The target is a TIGR03067 domain-containing protein from Mucilaginibacter.

Target sequence: MKNLCFILLVCFFATPASAQTKAEIKASKKLFEGNWANKKLQRHLSISFDAADNYATINDWHGKWSQDNNTIDAYKAFIEHDKLVMPEDKTDLRAPYCEIIRKGSTLLYRCRGMDTKDKRFVDEVLFVREK

Starting binder sequence: MRRRRIRRYFRLLLKNGSLRVRFSANGRASVTLEDGEKVSIFIRFVSRERLEEVKEEYEDLSVFYKERGNITFVVVEEDDKLIIYVYDKSEEEE

Predicted structure:
């Protein structure tokens, strides 16, 4: 059964892309899902994984969002290994490249400037998990 | 060829208030509570399949469903939360 053993080994090590995507989604959910805050800035992130796809939704707001005239921003954050990525958008919103990584028990949210040739991060915010 | 960017928005009239929602074709939205009783609001971007599951799951509840251009969404009220599930058809074509 040499061919059968080879096929089994190949199947084991050559997992389909959809299976690798599911594992990556599960790992990203463990890293990032939940509610996070920066108390000094009164900024909050709610990160959820709702699409069974390579992205999370971030709900992002300042202050108490249950108050009158509360405003939230929501956006996709794409899973890239151990990061969440918000690509640069020069179309309607003109948003810079941003990413989120874990730093121990915190999230580091960092953004580049609008000059795509400059890959330096110009804005960084740390978030801690809310209970 | 050159086209002005137009933000698209609409208002959701709730039992005790209203929301203004703006959508972008790049998987971004903003929501402002304009008036009324405080409620926790969350937006969730979903695939078409997940949106259909939500529609079926909540068909008998105080849910409303709307299509506007490439955006389809379902609004669900659960306890003290308002959840807006959003599917953007234009992003399927990546």
């Amino acid at each position: 059964m040499k061919n059968l053993c080879f096929i089994l080994l190949v199947c084991f090590f050559a997992t389909p892309a959809s299976a690798q995507t599911k594992a990556e989604i599960k790992a990203s959910k463990k890293l990032f899902e939940g509610n996070w805050a920066n108390k000094k800035l009164q900024r909050h992130l709610s990160i959820s994984f709702d699409a069974a796809d390579n992205y999370a939704t971030i709900n992002d707001w300042h202050g108490k969002w249950s108050q009158d005239n509360n405003t939230i921003d929501a956006y996709k954050a794409f899973i890239e290994h151990d990061k969440l990525v918000m690509p640069e958008d020069k179309t309607d919103l003109r948003a810079p490249y941003c990413e989120i990584i874990r730093k121990g028990s915190t999230l580091l949210y960092r953004c580049r400037g609008m000059d795509t040739k400059d890959k330096r991060f110009v804005d960084e915010v740390l978030f801690v998990r809310e209970k | 060829m050159r086209r002005r960017r137009i933000r698209r928005y609409f208002r959701l009239l709730l039992k005790n208030g209203s929301l203004r929602v703006r959508f972008s074709a790049n998987g971004r939205a903003s929501v402002t509570l304009e008036d009324g009783e405080k409620v926790s609001i969350f937006i969730r971007f979903v695939s078409r399949e997940r949106l259909e599951e939500v529609k079926e799951e909540y068909e008998d509840l105080s849910v409303f469903y709307k299509e506007r251009g490439n955006i389809t969404f379902v609004v669900v009220e659960e306890d003290d939360k308002l959840i807006i599930y959003v599917y953007d058809k234009s992003e399927e074509e990546e």

All structures and binding effects described here are computed, and none has been measured.

The first mutant combines Arg28Lys and Phe45Val. According to the prediction, the pair makes the binder far worse at holding the target. In the starting design, binder Arg28 lies against target Tyr75. Binder Phe45, on another strand, hydrogen-bonds through its backbone to target Thr57 and contacts Thr57, Ala74, Tyr75 and Lys76. The mutant cannot be placed reliably on the target. Lysine keeps the charge of arginine, whereas valine gives up a broad aromatic ring, so position 45 is the likelier cause, although the pair cannot establish this.

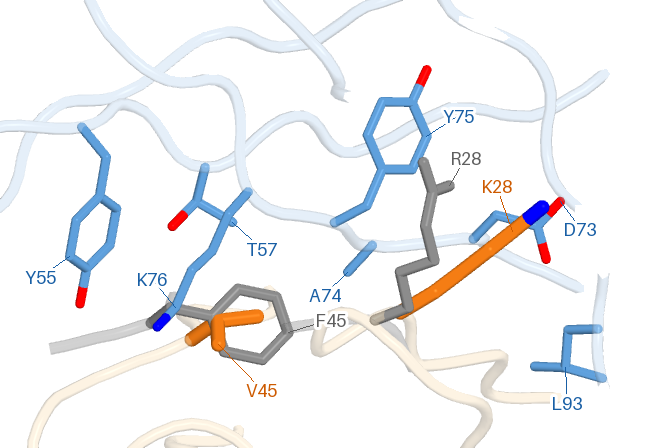
Phe45Val and Arg28Lys near target Thr57, Ala74, Tyr75 and Lys76, with old side chains in gray, new ones in orange and target residues in blue. These views use one predicted model apiece and draw its polar contacts as dashes; only those that persist from model to model count as bonds in the text.

The next mutant carries Arg5Lys and Gly36Phe. The predicted effect on binding, judged against the running best, is a large reduction. Both positions lie in binder loops. Arg5 grazes target Thr91 and Asp92, Lys5 grazes Asp92 and Leu93, and neither residue at position 36 settles against the target. Binder Phe42 loses its contact with target Asn59. These small changes hardly explain the loss, though the loop may need the backbone freedom of glycine.

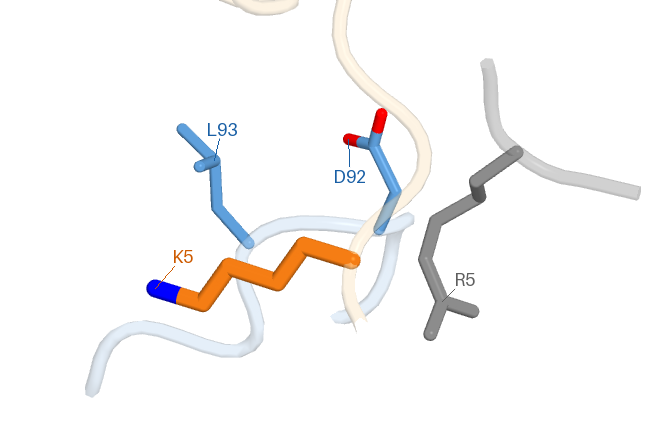
Arg5Lys near target Asp92 and Leu93, with the old binder laid onto the new pose.

The Ala29Leu variant is predicted to bind the target better. Position 29 sits in the binder strand that pairs with the target's strand around Ile72 and Ala74, and both alanine and leucine hydrogen-bond to Ala74, backbone to backbone. The differences appear nearby: binder Ala25 now touches target Leu93, and binder Asn26 gains hydrogen bonds involving the backbone with target Pro87 and Asp89. Binder Gly27 gives up its pairing with target Lys76, and binder Phe42 leaves target Ser46 and Asn59. Leucine makes no new contact itself, so it may act by adjusting how the strand sits. Ala29Leu is carried forward in the new running best.

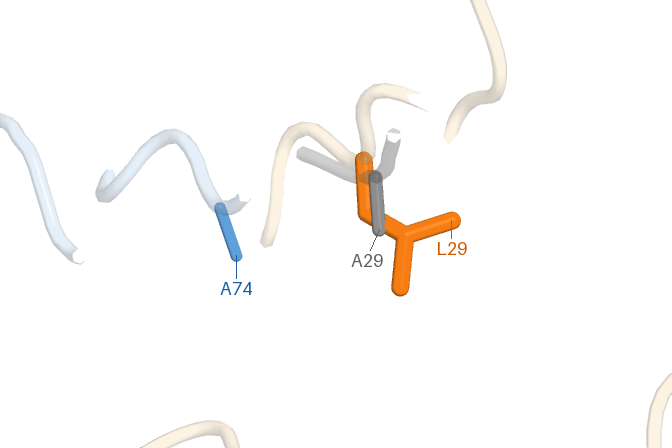
Ala29Leu beside target Ala74.

For Ser30His with Ser40Leu, the computed result is parity with the running best. Histidine at binder strand position 30 preserves the hydrogen bond that serine makes to target Asp73, consistent with either polar side chain serving as a partner for the carboxylate. In the loop, Leu40 only brushes target Trp65, as serine does, and also Ser66. Binder Arg44 gains a hydrogen bond to target Ser48 without evident benefit. Neither mutation is kept.

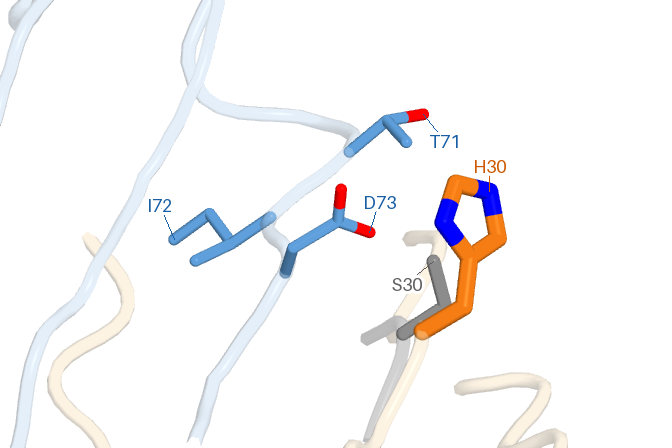
Ser30His with target Thr71, Ile72 and Asp73.

The binder with Arg28Lys alone is expected to match the running best. With Leu29 in place, binder Arg28 lies against target Asp73 and Tyr75 and forms a salt bridge with Asp73. Lysine, also long and positive, does the same, and binder Ala25 picks up a contact with target Ala95. This tolerance points to Phe45Val as the trouble in the first mutant, although that mutant still had Ala29. Arginine stays.

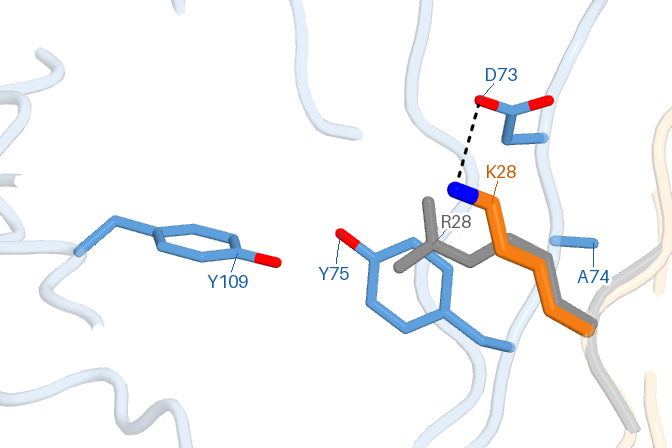
Arg28Lys among target Asp73, Ala74, Tyr75 and Tyr109.

Binding is next modelled for Val39Thr, which neither helps nor hurts appreciably. Valine in this binder loop has no lasting contact with the target, and the similarly shaped threonine just reaches target Trp65. Binder Leu33 gains a backbone hydrogen bond to target Asn70. A hydroxyl group at the fringe of the interface seems to matter little, and the running best is unchanged.

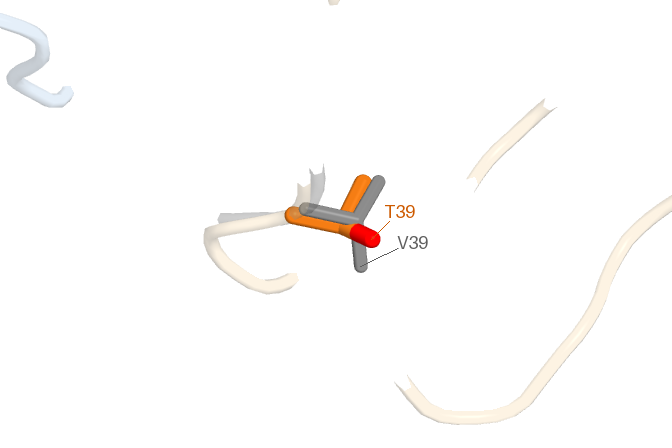
Val39Thr, with no target residue close enough to be drawn.

According to the prediction, Arg2Asn together with Gly27Ile makes the binder much worse at holding the target. Binder Arg2 is a loop residue without a stable contact, while Gly27 begins the pairing strand and lightly touches target Ala74. No dependable arrangement of the complex emerges for the mutant. A branched side chain could crowd the interface or disturb the turn after binder Asn26, but the mutations are not separated.

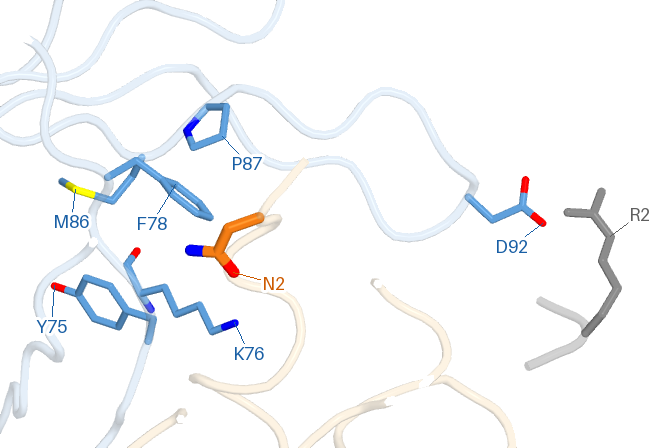
Arg2Asn near target Tyr75, Lys76, Phe78, Pro87 and Asp92, with the variant laid onto the earlier design's pose.

The computed effect of Val76Ile on binding, judged against the running best, is neutral. This binder strand position makes no sustained contact with the target before or after the change. The binder apparently accommodates the extra carbon without consequence, and the mutation is not retained.

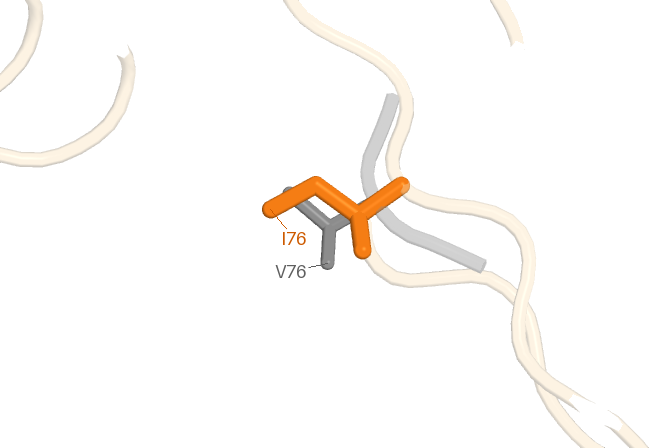
Val76Ile, with no target residue near enough to appear.

The variant with Phe45Val and Val46Arg is predicted to bind far worse. In the running best, binder Phe45 makes backbone hydrogen bonds to target Tyr55 and Thr57 and contacts both, along with Ala74, Tyr75 and Lys76. Binder Val46, in the following loop, rests against target Asp50. Arginine might seem a good partner for that aspartate, but the mutant's position on the target is too uncertain to show such a pairing. Both mutants containing Phe45Val behave this way, which suggests that valine is too small to replace the ring.

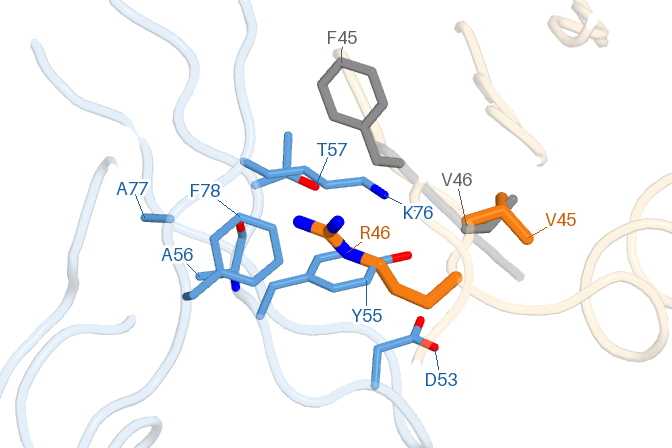
Phe45Val and Val46Arg near target Asp53, Tyr55, Thr57 and Lys76, with the variant laid onto the earlier design's pose.

For Leu33Gln with Ser40Pro, the modelled result is a gain in binding over the running best. Binder Leu33, at the end of the pairing strand, touches target Trp65 and pairs with the backbone of Asn70. Glutamine gives up the tryptophan contact, keeps the pairing and adds a further backbone hydrogen bond to Asn70. Pro40 now rests against Trp65, which serine only skims, and binder Lys38 comes into contact with Asn70. A proline ring suits an aromatic face and may also stiffen the loop, but the credit cannot be divided. Both mutations join Ala29Leu in the running best.

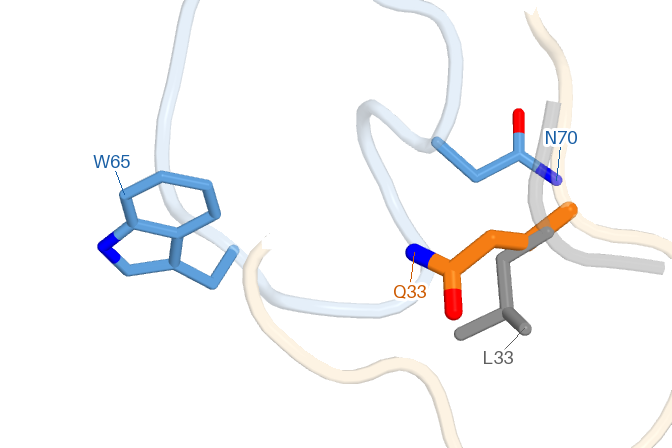
Leu33Gln with target Trp65 and Asn70.

The binder with Arg28Ser and Val31Ala is expected to underperform the running best by a wide margin. Both strand positions keep their partners: Ser28 still touches target Tyr75, and Ala31 still pairs with the backbone of target Ile72. Binder Phe42 even regains target Ser46. The contacts therefore leave the loss unexplained. Both side chains shrink, however, and position 28 loses the positive charge that arginine and lysine offer near target Asp73.

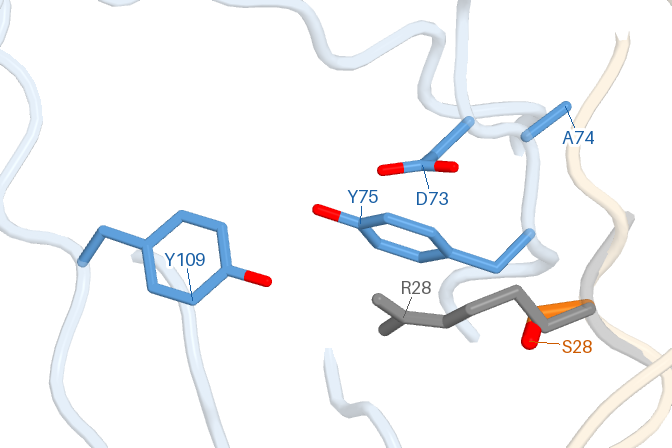
Arg28Ser among target Asp73, Ala74, Tyr75 and Tyr109.

Ala25Pro and Leu29Ser are evaluated together, and they hurt predicted binding greatly. Binder Ala25 lies against target Asp89 and Leu93, whereas proline holds neither. Ser29 keeps the backbone pairing with target Ala74, but binder Asn26 loses its hydrogen bond to target Pro87 and its close fit against Asp89, and binder Ser30 loses its bond to target Asp73. New contacts from binder Phe42 to target Ser46, Asn59 and Trp61 do not compensate. Proline may distort the strand leading into the Asn26 turn, and serine may undo the adjustment made by leucine.

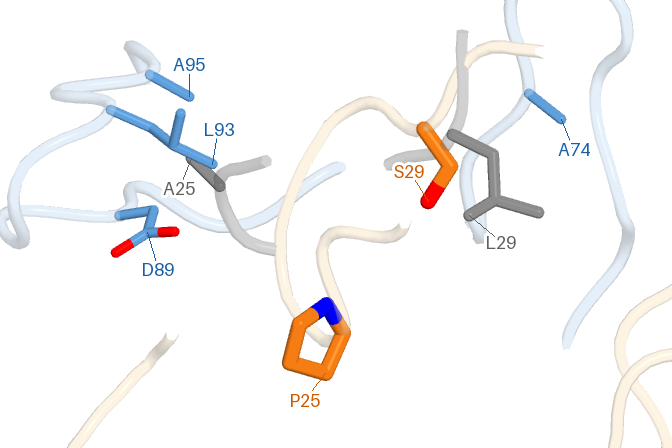
Leu29Ser and Ala25Pro with target Ala74, Asp89, Leu93 and Ala95.

According to the prediction, Val31Ala alone makes the binder worse at holding the target. The backbone pairing with target Ile72 survives, and binder Ile43 gains a contact with that residue. However, binder Thr32 no longer rests against target Asn70, and the salt bridge between binder Arg50 and target Asp50 disappears. Valine favors strand geometry more than alanine does and may keep this segment in shape. The loss is smaller than with Arg28Ser added, implying that the serine has its own cost.

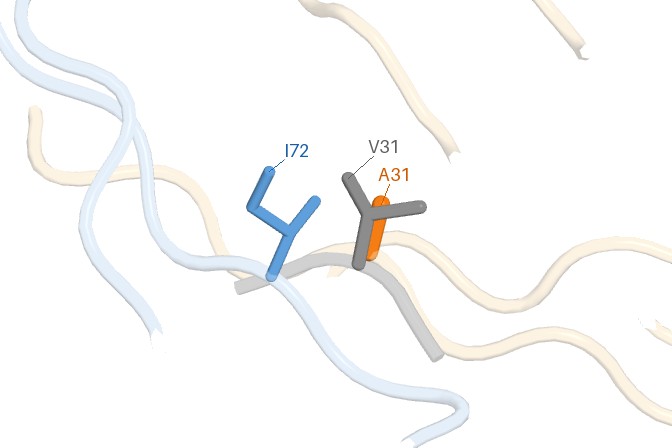
Val31Ala beside target Ile72.

The predicted effect of Ala25Ser with Phe45Asn, judged against the running best, is a reduction in binding. Ser25 keeps target Leu93 and trades the contact with Asp89 for a hydrogen bond to Thr91. Asn45 retains the backbone bond to target Thr57 and touches Thr57 and Lys76, but no longer reaches Ala74 or Tyr75. Binder Val46 and Ser47 form new hydrogen bonds with target Tyr55, and Ser47 also with Ala51, while binder Asn26 loses target Pro87 and binder Arg50 loses target Asp50. The added polar contacts seem a poor exchange for the aromatic ring, though Ser25 may share the blame.

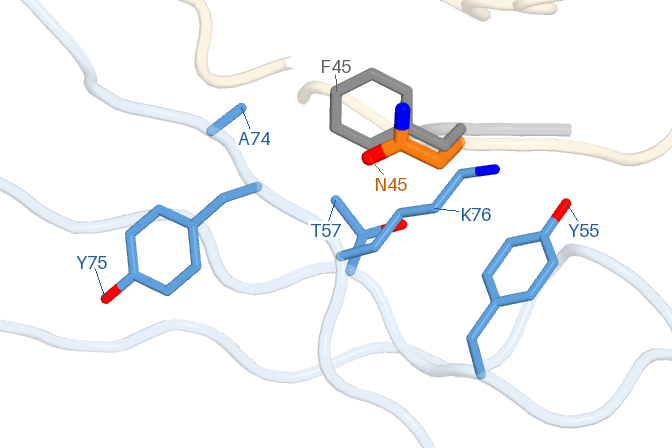
Phe45Asn among target Tyr55, Thr57, Ala74, Tyr75 and Lys76.

The variant with Ala25Tyr and Ile43Ser is predicted to bind less well. Tyr25 touches target Ala95 in place of the Asp89 and Leu93 that alanine contacts. On the binder strand carrying Phe45, Ser43 keeps the backbone hydrogen bond to target Asn59 but loses isoleucine's nonpolar contact with Ala74. Binder Phe42 gains target Ser46, while the contacts of binder Thr32 with target Asn70 and of binder Arg50 with target Asp50 lapse. Either too much bulk at 25 or too little at 43 could be responsible.

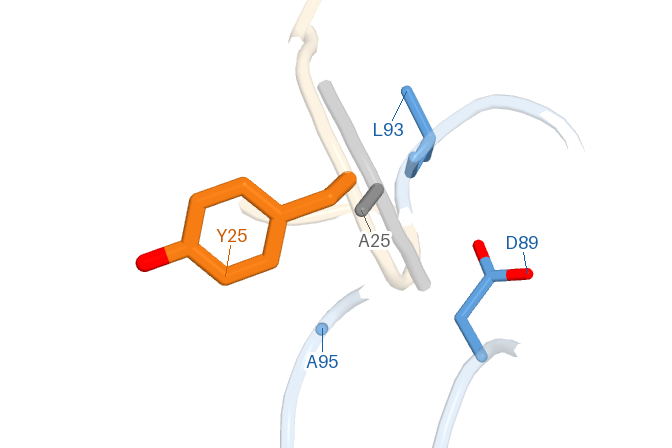
Ala25Tyr with target Asp89, Leu93 and Ala95.

For Ser30Pro, the computed result is a large loss of binding relative to the running best. The hydrogen bond from binder Ser30 to target Asp73 vanishes, and proline finds no replacement. The binder shifts, with its Ala25 leaving target Leu93 and its Asn26 losing contacts with target Pro87 and Asp89. Serine and histidine can both donate a hydrogen bond and adopt strand geometry. Proline has no donor and restricts the backbone, so it probably disrupts the pairing strand as well.

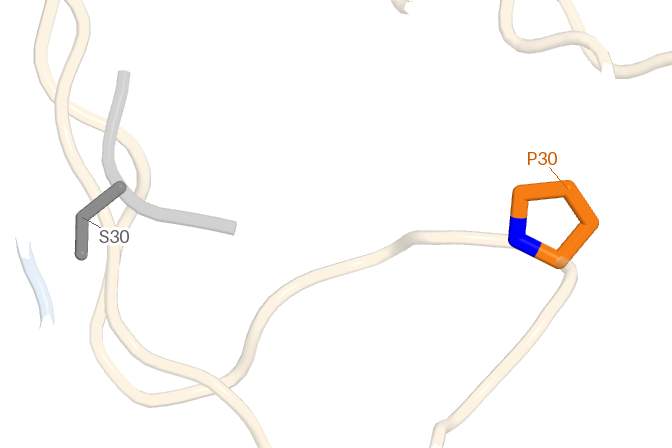
Ser30Pro, with the old binder laid onto the new pose and no target residue close enough to be drawn.

The binder with Gln33Glu is expected to underperform the running best. Glutamate makes the same backbone hydrogen bonds to target Asn70 as glutamine, so the contacts do not account for the difference. The side chains are nearly identical in shape, which leaves charge as a plausible cause. Unlike glutamine or leucine, glutamate brings a negative charge toward a stretch of the target that includes Asp68 and Asp73.

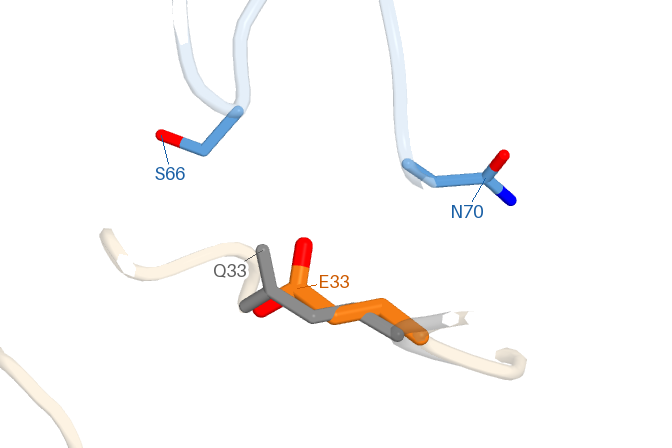
Gln33Glu near target Ser66 and Asn70.

Binding is modelled for Ser30Pro combined with Val31Ala, which hurts it severely. Binder position 30 loses its hydrogen bond to target Asp73, position 31 loses its backbone pairing with target Ile72, and the binder adopts a different placement. Since Val31Ala alone preserves that pairing, proline is the likely source of the rearrangement.

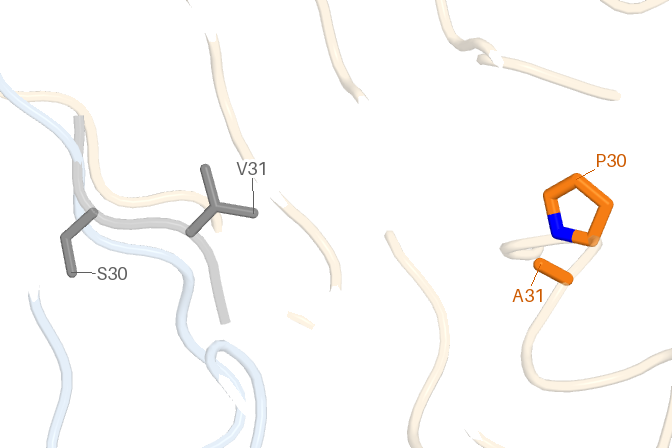
Ser30Pro and Val31Ala, with the old binder laid onto the new pose and no target residue within drawing range.

According to the prediction, Glu91Trp makes the binder worse at holding the target. Glu91, in a loop near the binder's C-terminus, forms a salt bridge with target Lys76. Tryptophan instead lies against target Lys76, Phe78 and Pro87. Meanwhile, binder Ala25 loses target Leu93, and binder Arg44 loses its contact and salt bridge with target Asp50. The wider nonpolar contact apparently does not repay the lost charge pairs.

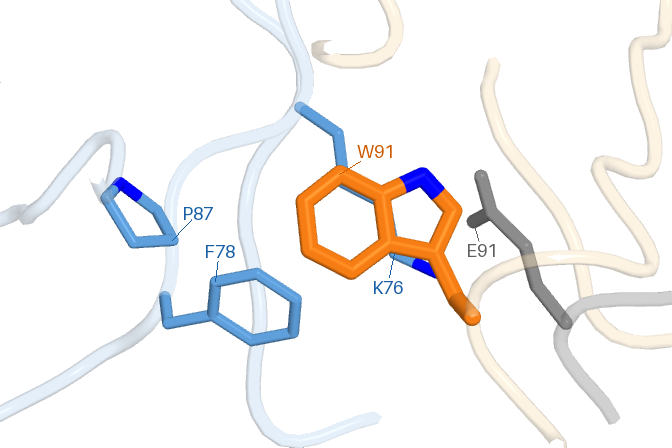
Glu91Trp with target Lys76, Phe78 and Pro87.

The best design overall carries Ala29Leu, Leu33Gln and Ser40Pro. It is predicted to bind better than the starting design, and its interface is modelled with confidence.

Final binder sequence: MRRRRIRRYFRLLLKNGSLRVRFSANGRLSVTQEDGEKVPIFIRFVSRERLEEVKEEYEDLSVFYKERGNITFVVVEEDDKLIIYVYDKSEEEE

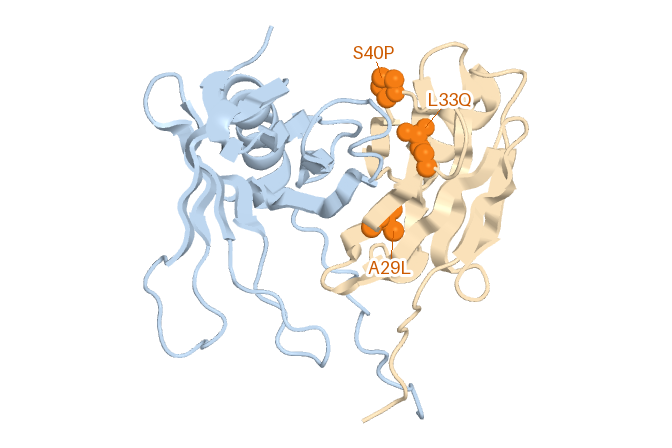
The whole final complex, with the target in pale blue, the binder in pale orange and the side chains that differ from the start as orange spheres.

Against this target, the predictions favor a binder that holds on through two strands. In one, binder Leu29, Val31 and Gln33 pair with the backbone of target Ala74, Ile72 and Asn70. Side chains matter even here: leucine at 29 and valine at 31 each do better than alanine, and neutral glutamine at 33 does better than glutamate. Position 30 suits a hydrogen-bond partner for target Asp73, and position 28 a long, positive side chain beside target Tyr75. In the other strand, binder positions 43 and 45 bond to target Asn59 and Thr57 through the backbone. Mutants that alter either one also carry a second change, but they point toward keeping nonpolar isoleucine at 43 and aromatic phenylalanine at 45.

Around these strands, the predictions favor binder Ala25 and Asn26 against the target loop from Pro87 to Leu93, and Pro40 against target Trp65 in company with Gln33. They also favor complementary charges, with binder Arg44 and Arg50 facing target Asp50 and binder Glu91 facing target Lys76. The changes to avoid are proline within the pairing strand, smaller side chains at the main contacts, a negative charge at 33 and the exchange of the Glu91 salt bridge for bulk. Large residues in place of binder Gly27 or Gly36 also deserve caution, although neither was tested alone.